# Refining a minibinder against a ModE family regulator

The starting design is a 63-residue minibinder that rests two helices and a loop against a putative ModE family transcriptional regulator from Desulfobacterales.

Target sequence, possibly one domain of the protein: MRIKVKVSIINNSGVPVMGPGPLDLLAKVKEHSSISQAAKGMNLSYVKALNMLNRLEKSLGHKLFLRRRGGNDRGGTELTPFAEYYLDHYSNLEKRVTEFANAEFQSFLKEIESRGEDSRN

Starting binder: SELEQLAKEFAQFLRKRGVKNPVVYEKDGEIKYKGRPGQISQEQFERLFNRFMMADYDDDDEQ

Co-folded model of the target and the binder:
């Protein structure tokens, strides 16, 4: 039995601004240097991927990608230094929260199993 | 335009979730919803749009 944990960042109005989807998309843009290839890797239209990134930029108040000289979406997109920093730190945040939740869940299961054994045996 | 295509994609997303005849369009660089009496509220539209834009399919994407 496993606990399922989804980490999302919400703004003060309760609107999601970051989560597993945008995280995966940022990571794929870094990997491929291409929004088009990142979109394909997530089975998203290019238009949707671009608008997810633009929406994330607006929410964070920072540019997330740079186009190379003469730029288009054909392998000429790099993450900004801010986007790389954010990606690394958000990934670490998600990992630590998930590891904590899983550890707490295993402790919970052991406590419940102990109670059941004491009551029935 | 790109945003008009996105509006069409979101309209399809709404139809899959039982929203009948959604009116989704682009205006001034934004995706808009024209609600009709008996349709989803503006608040419900915004929540569904946020879910659509998060590309989070946890409910249906078990592999």
């Amino acid at each position: 039995m496993r606990i399922k944990v989804k980490v999302s960042i919400i703004n003060n109005s309760g609107v999601p601004v970051m989560g597993p989807g945008p995280l995966d998309l940022l990571a794929k843009v870094k990997e491929h240097s291409s929004i088009s290839q990142a979109a394909k890797g997530m089975n998203l239209s290019y238009v949707k991927a671009l608008n997810m990134l633009n929406r994330l930029e607006k929410s964070l108040g920072h540019k997330l990608f740079l186009r190379r000289r003469g730029g288009n979406d054909r392998g000429g997109t790099e993450l900004t230094p801010f986007a790389e920093y954010y990606l690394d730190h958000y990934s670490n945040l998600e990992k630590r929260v998930t590891e904590f939740a899983n550890a707490e869940f295993q402790s919970f299961l052991k406590e419940i199993e102990s109670r059941g054994e004491d009551s029935r045996n | 335009s790109e945003l008009e295509q996105l509006a069409k994609e979101f309209a399809q997303f709404l139809r899959k979730r039982g929203v009948k005849n959604p009116v989704v369009y682009e205006k001034d660089g934004e995706i808009k919803y024209k609600g009709r009496p008996g349709q989803i509220s503006q608040e419900q539209f915004e929540r569904l749009f946020n879910r659509f834009m998060m590309a989070d399919y946890d409910d249906d994407d078990e592999q």

On the binder's first helix, Glu2 and Gln5 lie against target Val47, Leu6 meets target Lys48 and Asn51, and Glu9 hydrogen-bonds to target Ser45. On its second helix, Asn50 hydrogen-bonds to target Arg55, Phe52 and Met53 cover the target helix from Lys48 to Arg55, and Met54 sits among target Pro16, Met18 and Pro22. In the following loop, Asp56 forms a salt bridge with target Lys6.

All structures and effects on binding here come from a prediction model, so they are plausible estimates rather than measurements. Each round alters the best design so far, called the parent, and changes always refer to binder residues.

## Round 1: L3K, M54L and A55N

Together, L3K, M54L and A55N leave predicted binding about the same. Binder Lys3 gains a hydrogen bond to target Asn51, and binder Asn55 gains one to target Lys48, while Leu54 keeps the neighbours methionine had. The new bonds may merely replace bonds to water, or the changes may offset one another. The starting design remains the parent.

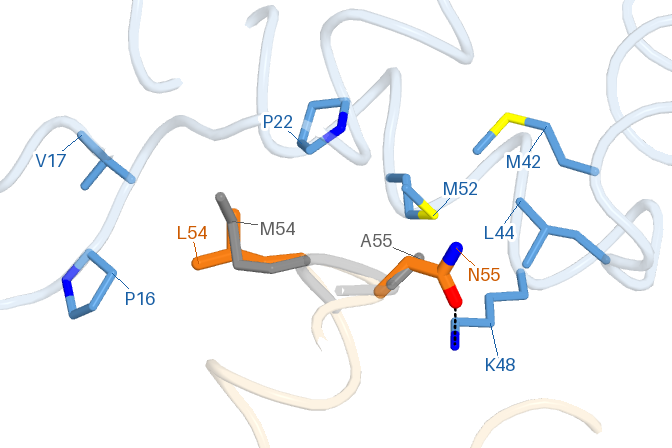
M54L and A55N near target Pro16, Pro22, Lys48 and Met52, with old side chains gray, new ones orange and target residues blue. Only one of the repeated predictions is pictured each time, with dashes for its possible hydrogen bonds; the text counts only contacts that most of the models share.

## Round 2: E9Q

E9Q is predicted to weaken binding greatly. Binder Glu9 hydrogen-bonds to target Ser45, but with glutamine the model cannot place the binder reliably. The two side chains are similar in size, which suggests that the charge matters: a carboxylate is a strong acceptor for a serine hydroxyl. Glutamate stays.

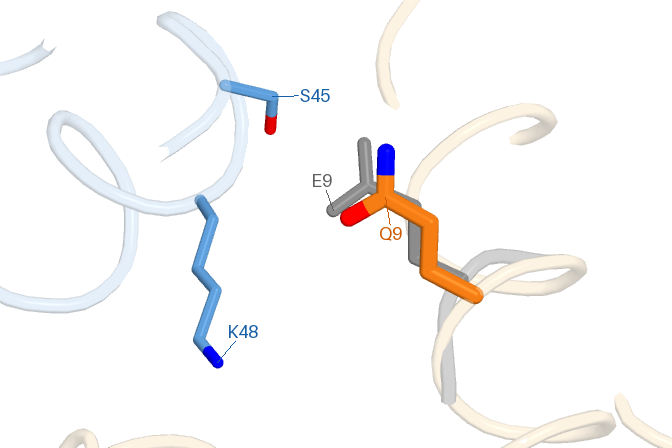
E9Q beside target Ser45 and Lys48.

## Round 3: L6G

With L6G, the design is far less likely to bind, by the model. The parent's leucine rests against target Lys48 and Asn51, whereas the variant finds no convincing position. Glycine removes the side chain and tends to loosen helices, and either effect could be responsible. The change is dropped.

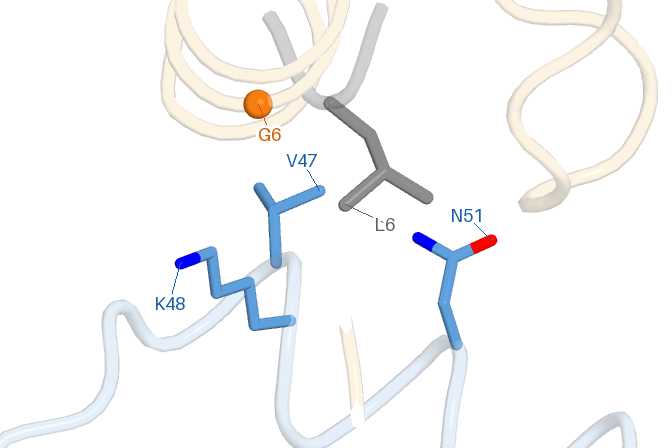
L6G facing target Val47, Lys48 and Asn51.

## Round 4: E2M

The predicted effect of E2M is positive. Near the start of the binder's first helix, glutamate touches target Val47, while methionine reaches target Leu50 as well. A flexible, nonpolar side chain probably suits this hydrophobic patch better than a charged one. This variant becomes the parent.

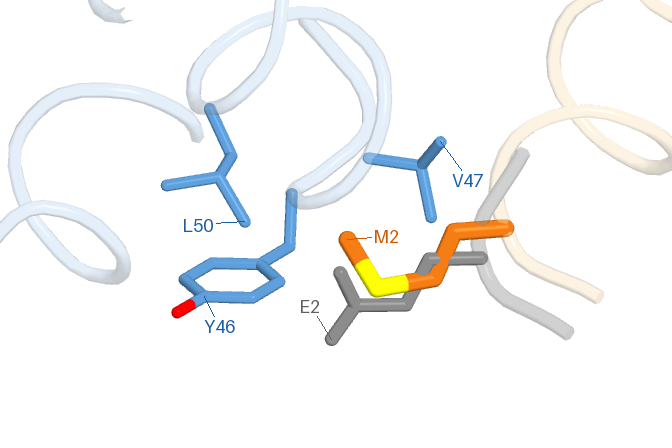
E2M beside target Tyr46, Val47 and Leu50.

## Round 5: L6I, N50A and F52Y

Combining L6I, N50A and F52Y makes the modelled interaction much weaker. Binder Ile6 keeps target Lys48 but trades Asn51 for Val47. Ala50 loses asparagine's contacts with target Pro16 and Arg55, while Tyr52 holds target Lys48 as before. Elsewhere, binder Met53 leaves target Met52 and Arg55, and binder Arg51 approaches the like charge of target Lys6. No single change can be blamed, and the set is discarded.

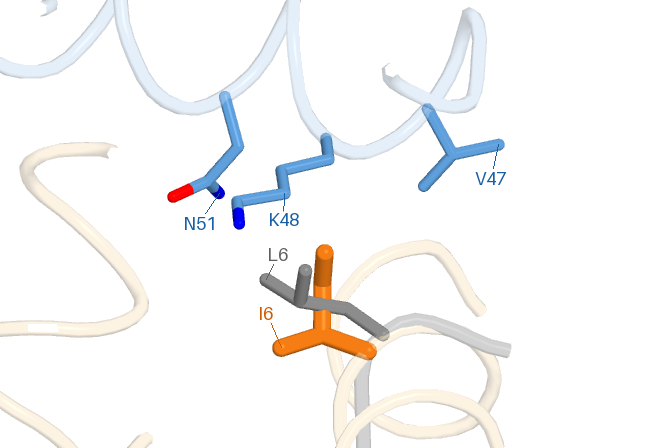
L6I among target Val47, Lys48 and Asn51.

## Round 6: N50K

N50K has a strongly negative predicted effect. Lysine still touches target Pro16 but lacks the hydrogen bond to target Arg55, and binder Met53 also loses that arginine. Placing a positive charge beside another plausibly unsettles this part of the interface. The parent keeps asparagine.

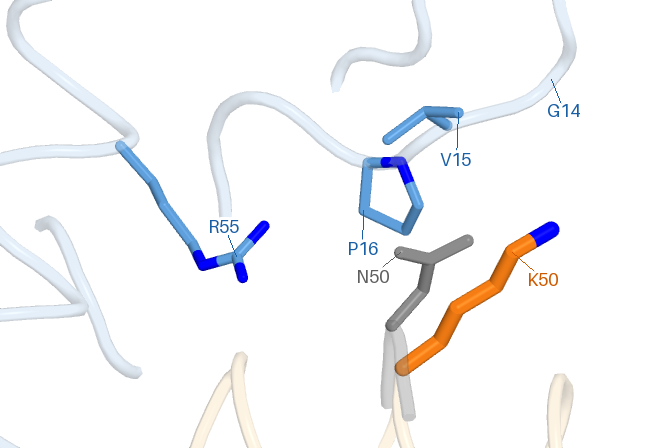
N50K near target Val15, Pro16 and Arg55.

## Round 7: F52Y

On its own, F52Y is predicted to strengthen binding. Both rings lie against target Lys48, with the same backbone hydrogen bond, so the local contacts do not explain the gain. In the binder's first helix, Glu9 picks up target Val47 while Leu6 loses target Lys48. Tyrosine is carried forward, and its result suggests that the loss in round 5 involves the other changes.

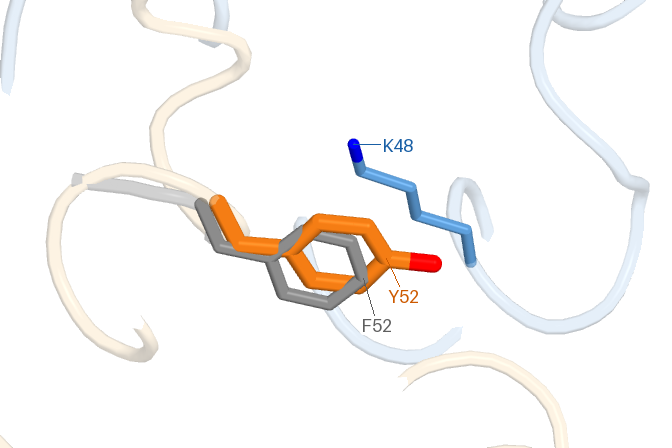
F52Y alongside target Lys48.

## Round 8: F49M

The modelled interaction gets much weaker with F49M. Binder Phe49 only grazes target Arg55, and methionine makes no lasting contact. Yet effects spread through both binder helices: Met2 loses target Tyr46, Glu9 loses target Val47, and Asn50 loses its bond to target Arg55, although Leu6 gains packing. The ring may help position the helices from within. Phenylalanine is retained.

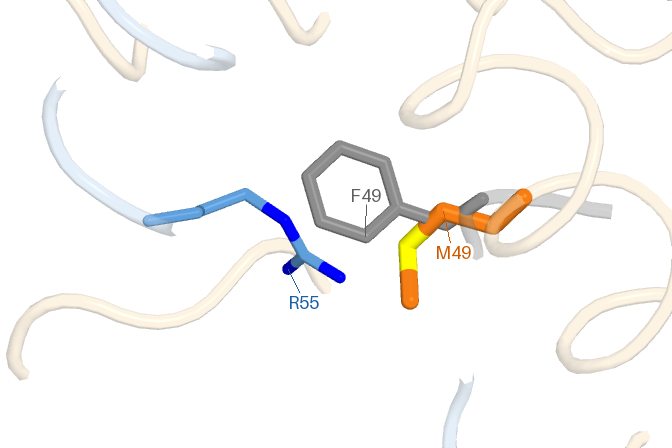
F49M near target Arg55.

## Round 9: F49Y, Y52F and A55G

F49Y, Y52F and A55G together are predicted to weaken binding. Positions 49 and 52 keep their contacts, but Gly55 only brushes target Met52, where alanine rests firmly. Binder contacts with target Tyr46 and Val47 diminish, and binder Asp58 loses a salt bridge to target Lys6. Undoing round 7 probably contributes, though the changes cannot be separated here. The parent stands.

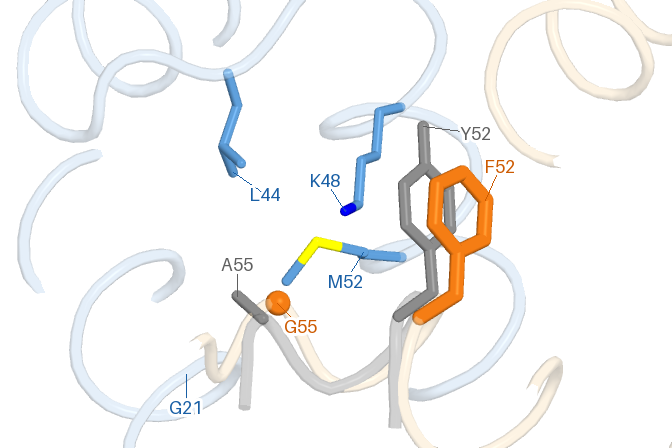
A55G and Y52F near target Gly21, Leu44, Lys48 and Met52.

## Round 10: L3V, Q5E and A55L

With L3V, Q5E and A55L, the design is more likely to bind, by the model. Positions 3 and 5 keep their previous contacts, while Leu55 extends beyond target Met52 to Gly21 and Leu44. Binder Leu6 regains target Lys48, and binder Asp58 loses its salt bridge. Better filling of a nonpolar hollow by leucine is a likely explanation, but no variant isolates it. All three changes enter the parent.

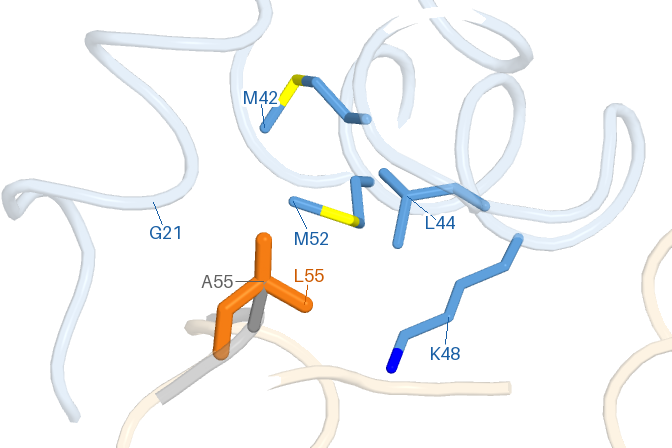
A55L among target Gly21, Met42, Leu44 and Met52.

## Round 11: N50D

N50D makes little difference to predicted binding. Aspartate stays against target Pro16 and turns the hydrogen bond with target Arg55 into a salt bridge. The cost of stripping water from a charged group may cancel the added attraction. Unlike lysine, aspartate is tolerated, but the parent keeps Asn50.

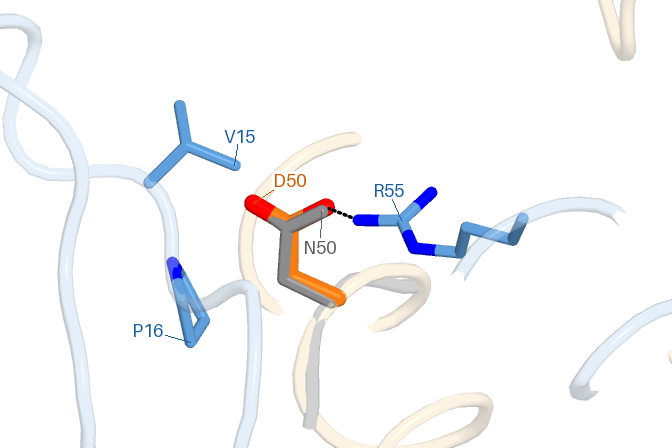
N50D beside target Val15, Pro16 and Arg55.

## Round 12: E5D

The predicted effect of E5D is neutral. The shorter acid still reaches target Val47, although binder Leu6 slips off target Lys48. Since glutamine, glutamate and aspartate all make the valine contact, exact length seems unimportant here. Glu5 remains.

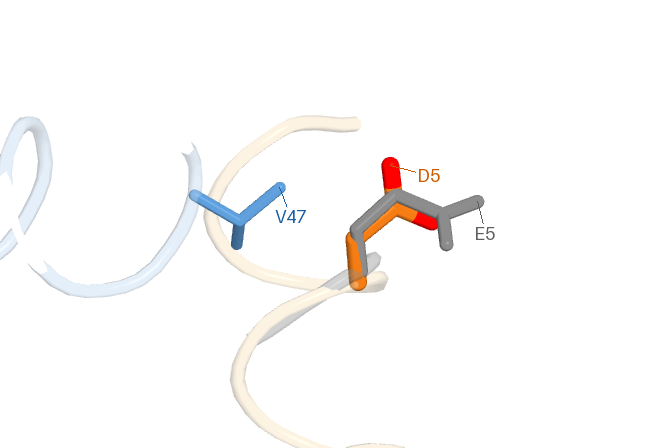
E5D against target Val47.

## Round 13: D56Y

D56Y is predicted to weaken binding severely. The parent's aspartate pairs with target Lys6, and with tyrosine no dependable arrangement of the complex emerges. Losing the charge may release the binder's loop, and the bulky ring may also be hard to accommodate. The change is rejected.

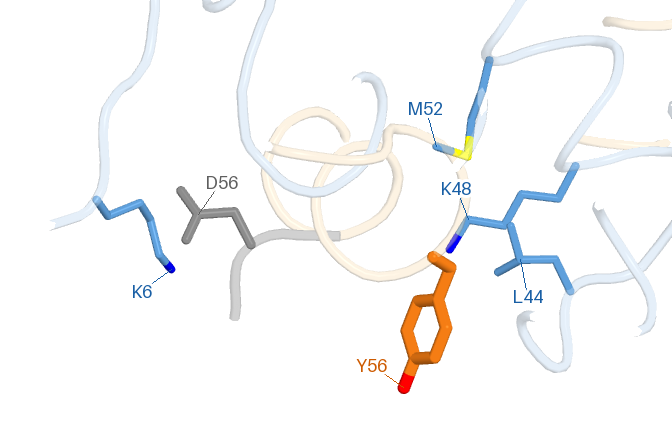
D56Y laid onto the parent's pose, with target Lys6, Leu44, Lys48 and Met52.

## Round 14: Y57M

After Y57M, the modelled interaction is about as strong as before. Binder Tyr57, which hydrogen-bonds to target Lys48 in the starting design, only skims it in this parent, and methionine has no regular partner. Binder Asn50 also loses its hydrogen bond to target Arg55, so that bond alone appears dispensable. The parent is unchanged.

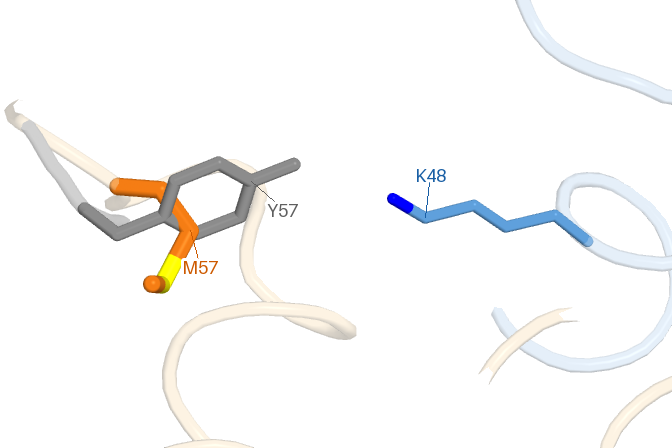
Y57M near target Lys48.

## Round 15: M53D

By the model, M53D makes binding far less likely. Methionine lies across target Asn51, Met52 and Arg55. Aspartate keeps these neighbours, even forming a hydrogen bond to the asparagine and a salt bridge to the arginine. However, binder Met2 loses its backbone hydrogen bond to target Asn51, and binder Glu9 leaves target Val47. Burying a charge here probably costs more than the new bonds repay, and Met53 stays.

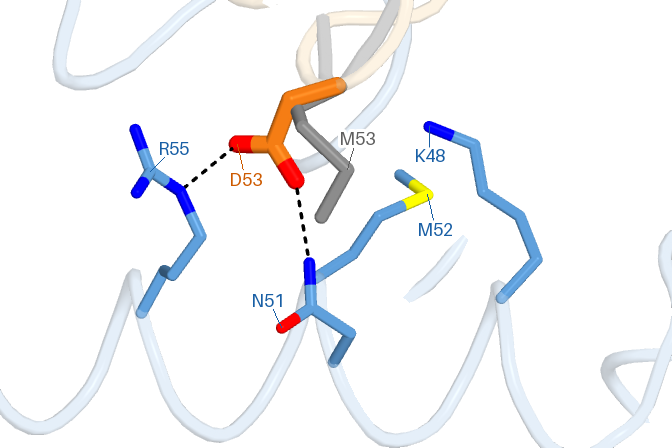
M53D among target Lys48, Asn51, Met52 and Arg55.

## Round 16: L6E, F49Y and L55P

The predicted effect of L6E, F49Y and L55P is sharply negative. The model settles on no trustworthy complex, so the new contacts are unknown. Glutamate puts a charge where Leu6 meets target Lys48 and Asn51, proline constrains the loop where Leu55 reaches target Leu44, and tyrosine adds a hydroxyl at position 49. Any of these could contribute, and none is kept.

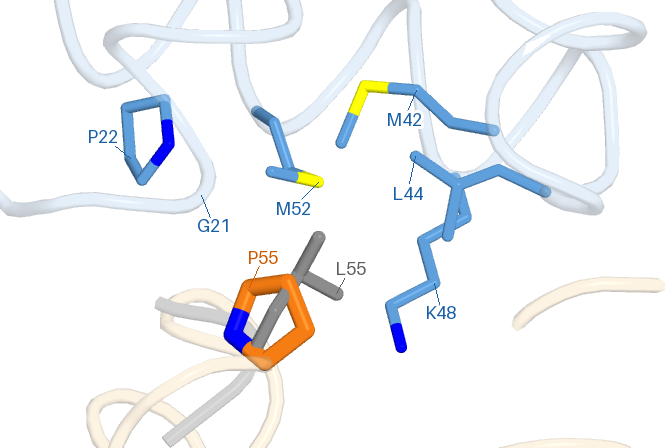
L55P near target Gly21, Pro22, Leu44 and Met52.

## Round 17: M54L

Made alone, M54L weakens the modelled interaction. Leucine retains target Pro16, Met18 and Pro22 but misses Val17, and binder Asn50 loses target Pro16. The longer, unbranched methionine seems to follow this surface better, and it is retained. In round 1, the same change has no Val17 contact to lose, and its companions may mask a cost.

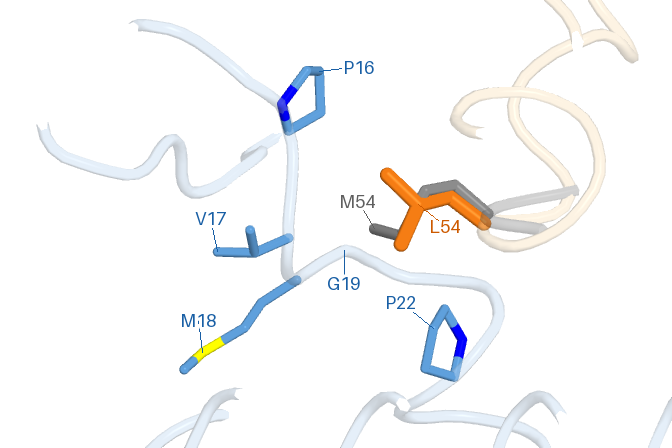
M54L against target Pro16, Val17, Met18 and Pro22.

## Round 18: E62Q

E62Q leaves predicted binding essentially unchanged. Neither side chain has a stable contact with the target, so this charge near the binder's end probably matters little. The parent keeps glutamate.

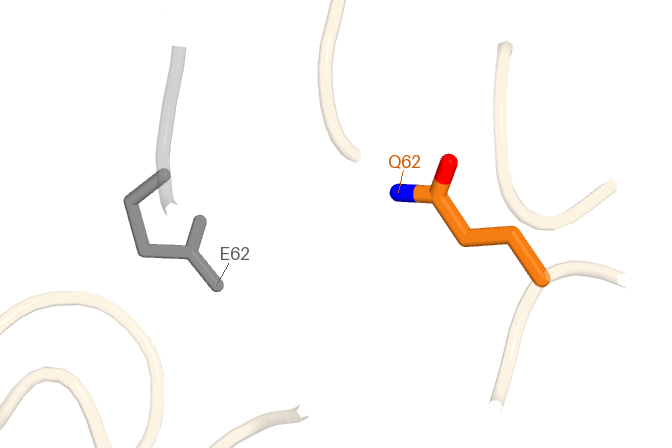
E62Q with the old binder laid onto the new pose, and no target residue near enough to draw.

## The final design and what the target favors

The best design is the parent from round 10, carrying E2M, L3V, Q5E, F52Y and A55L. Its interface is modelled with confidence, and its predicted binding is far better than that of the start.

Final binder: SMVEELAKEFAQFLRKRGVKNPVVYEKDGEIKYKGRPGQISQEQFERLFNRYMMLDYDDDDEQ

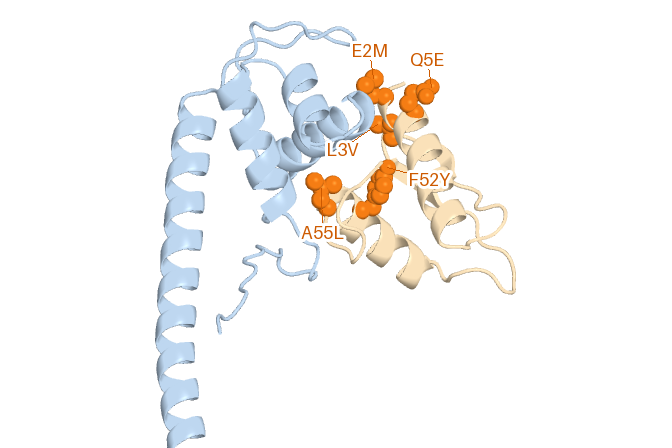
The final complex, with the target pale blue, the binder pale orange and side chains that differ from the start as orange spheres.

The predictions favor a broad nonpolar face on the binder. In the first helix, Met2 covers target Tyr46, Val47 and Leu50, and Leu6 lies against target Lys48 and Asn51. In the second helix and loop, the preferred residues are tyrosine at 52 against target Lys48, methionine at 53 over target Met52, and methionine at 54 along target Pro16 to Met18. Leucine at 55 fits beside target Leu44, though its benefit is seen only in combination. Phe49 is worth keeping despite its slight direct contact.

Around this face, the model favors acids at binder positions 9 and 56, facing target Ser45 and Lys6, and asparagine or aspartate at 50 beside target Arg55. Binder positions 5, 57 and 62 tolerate the changes tried. The predictions argue against glycine at 6, a positive charge at 50, removal of the acid at 9 or 56, and an acid at 53, even one that gains a salt bridge.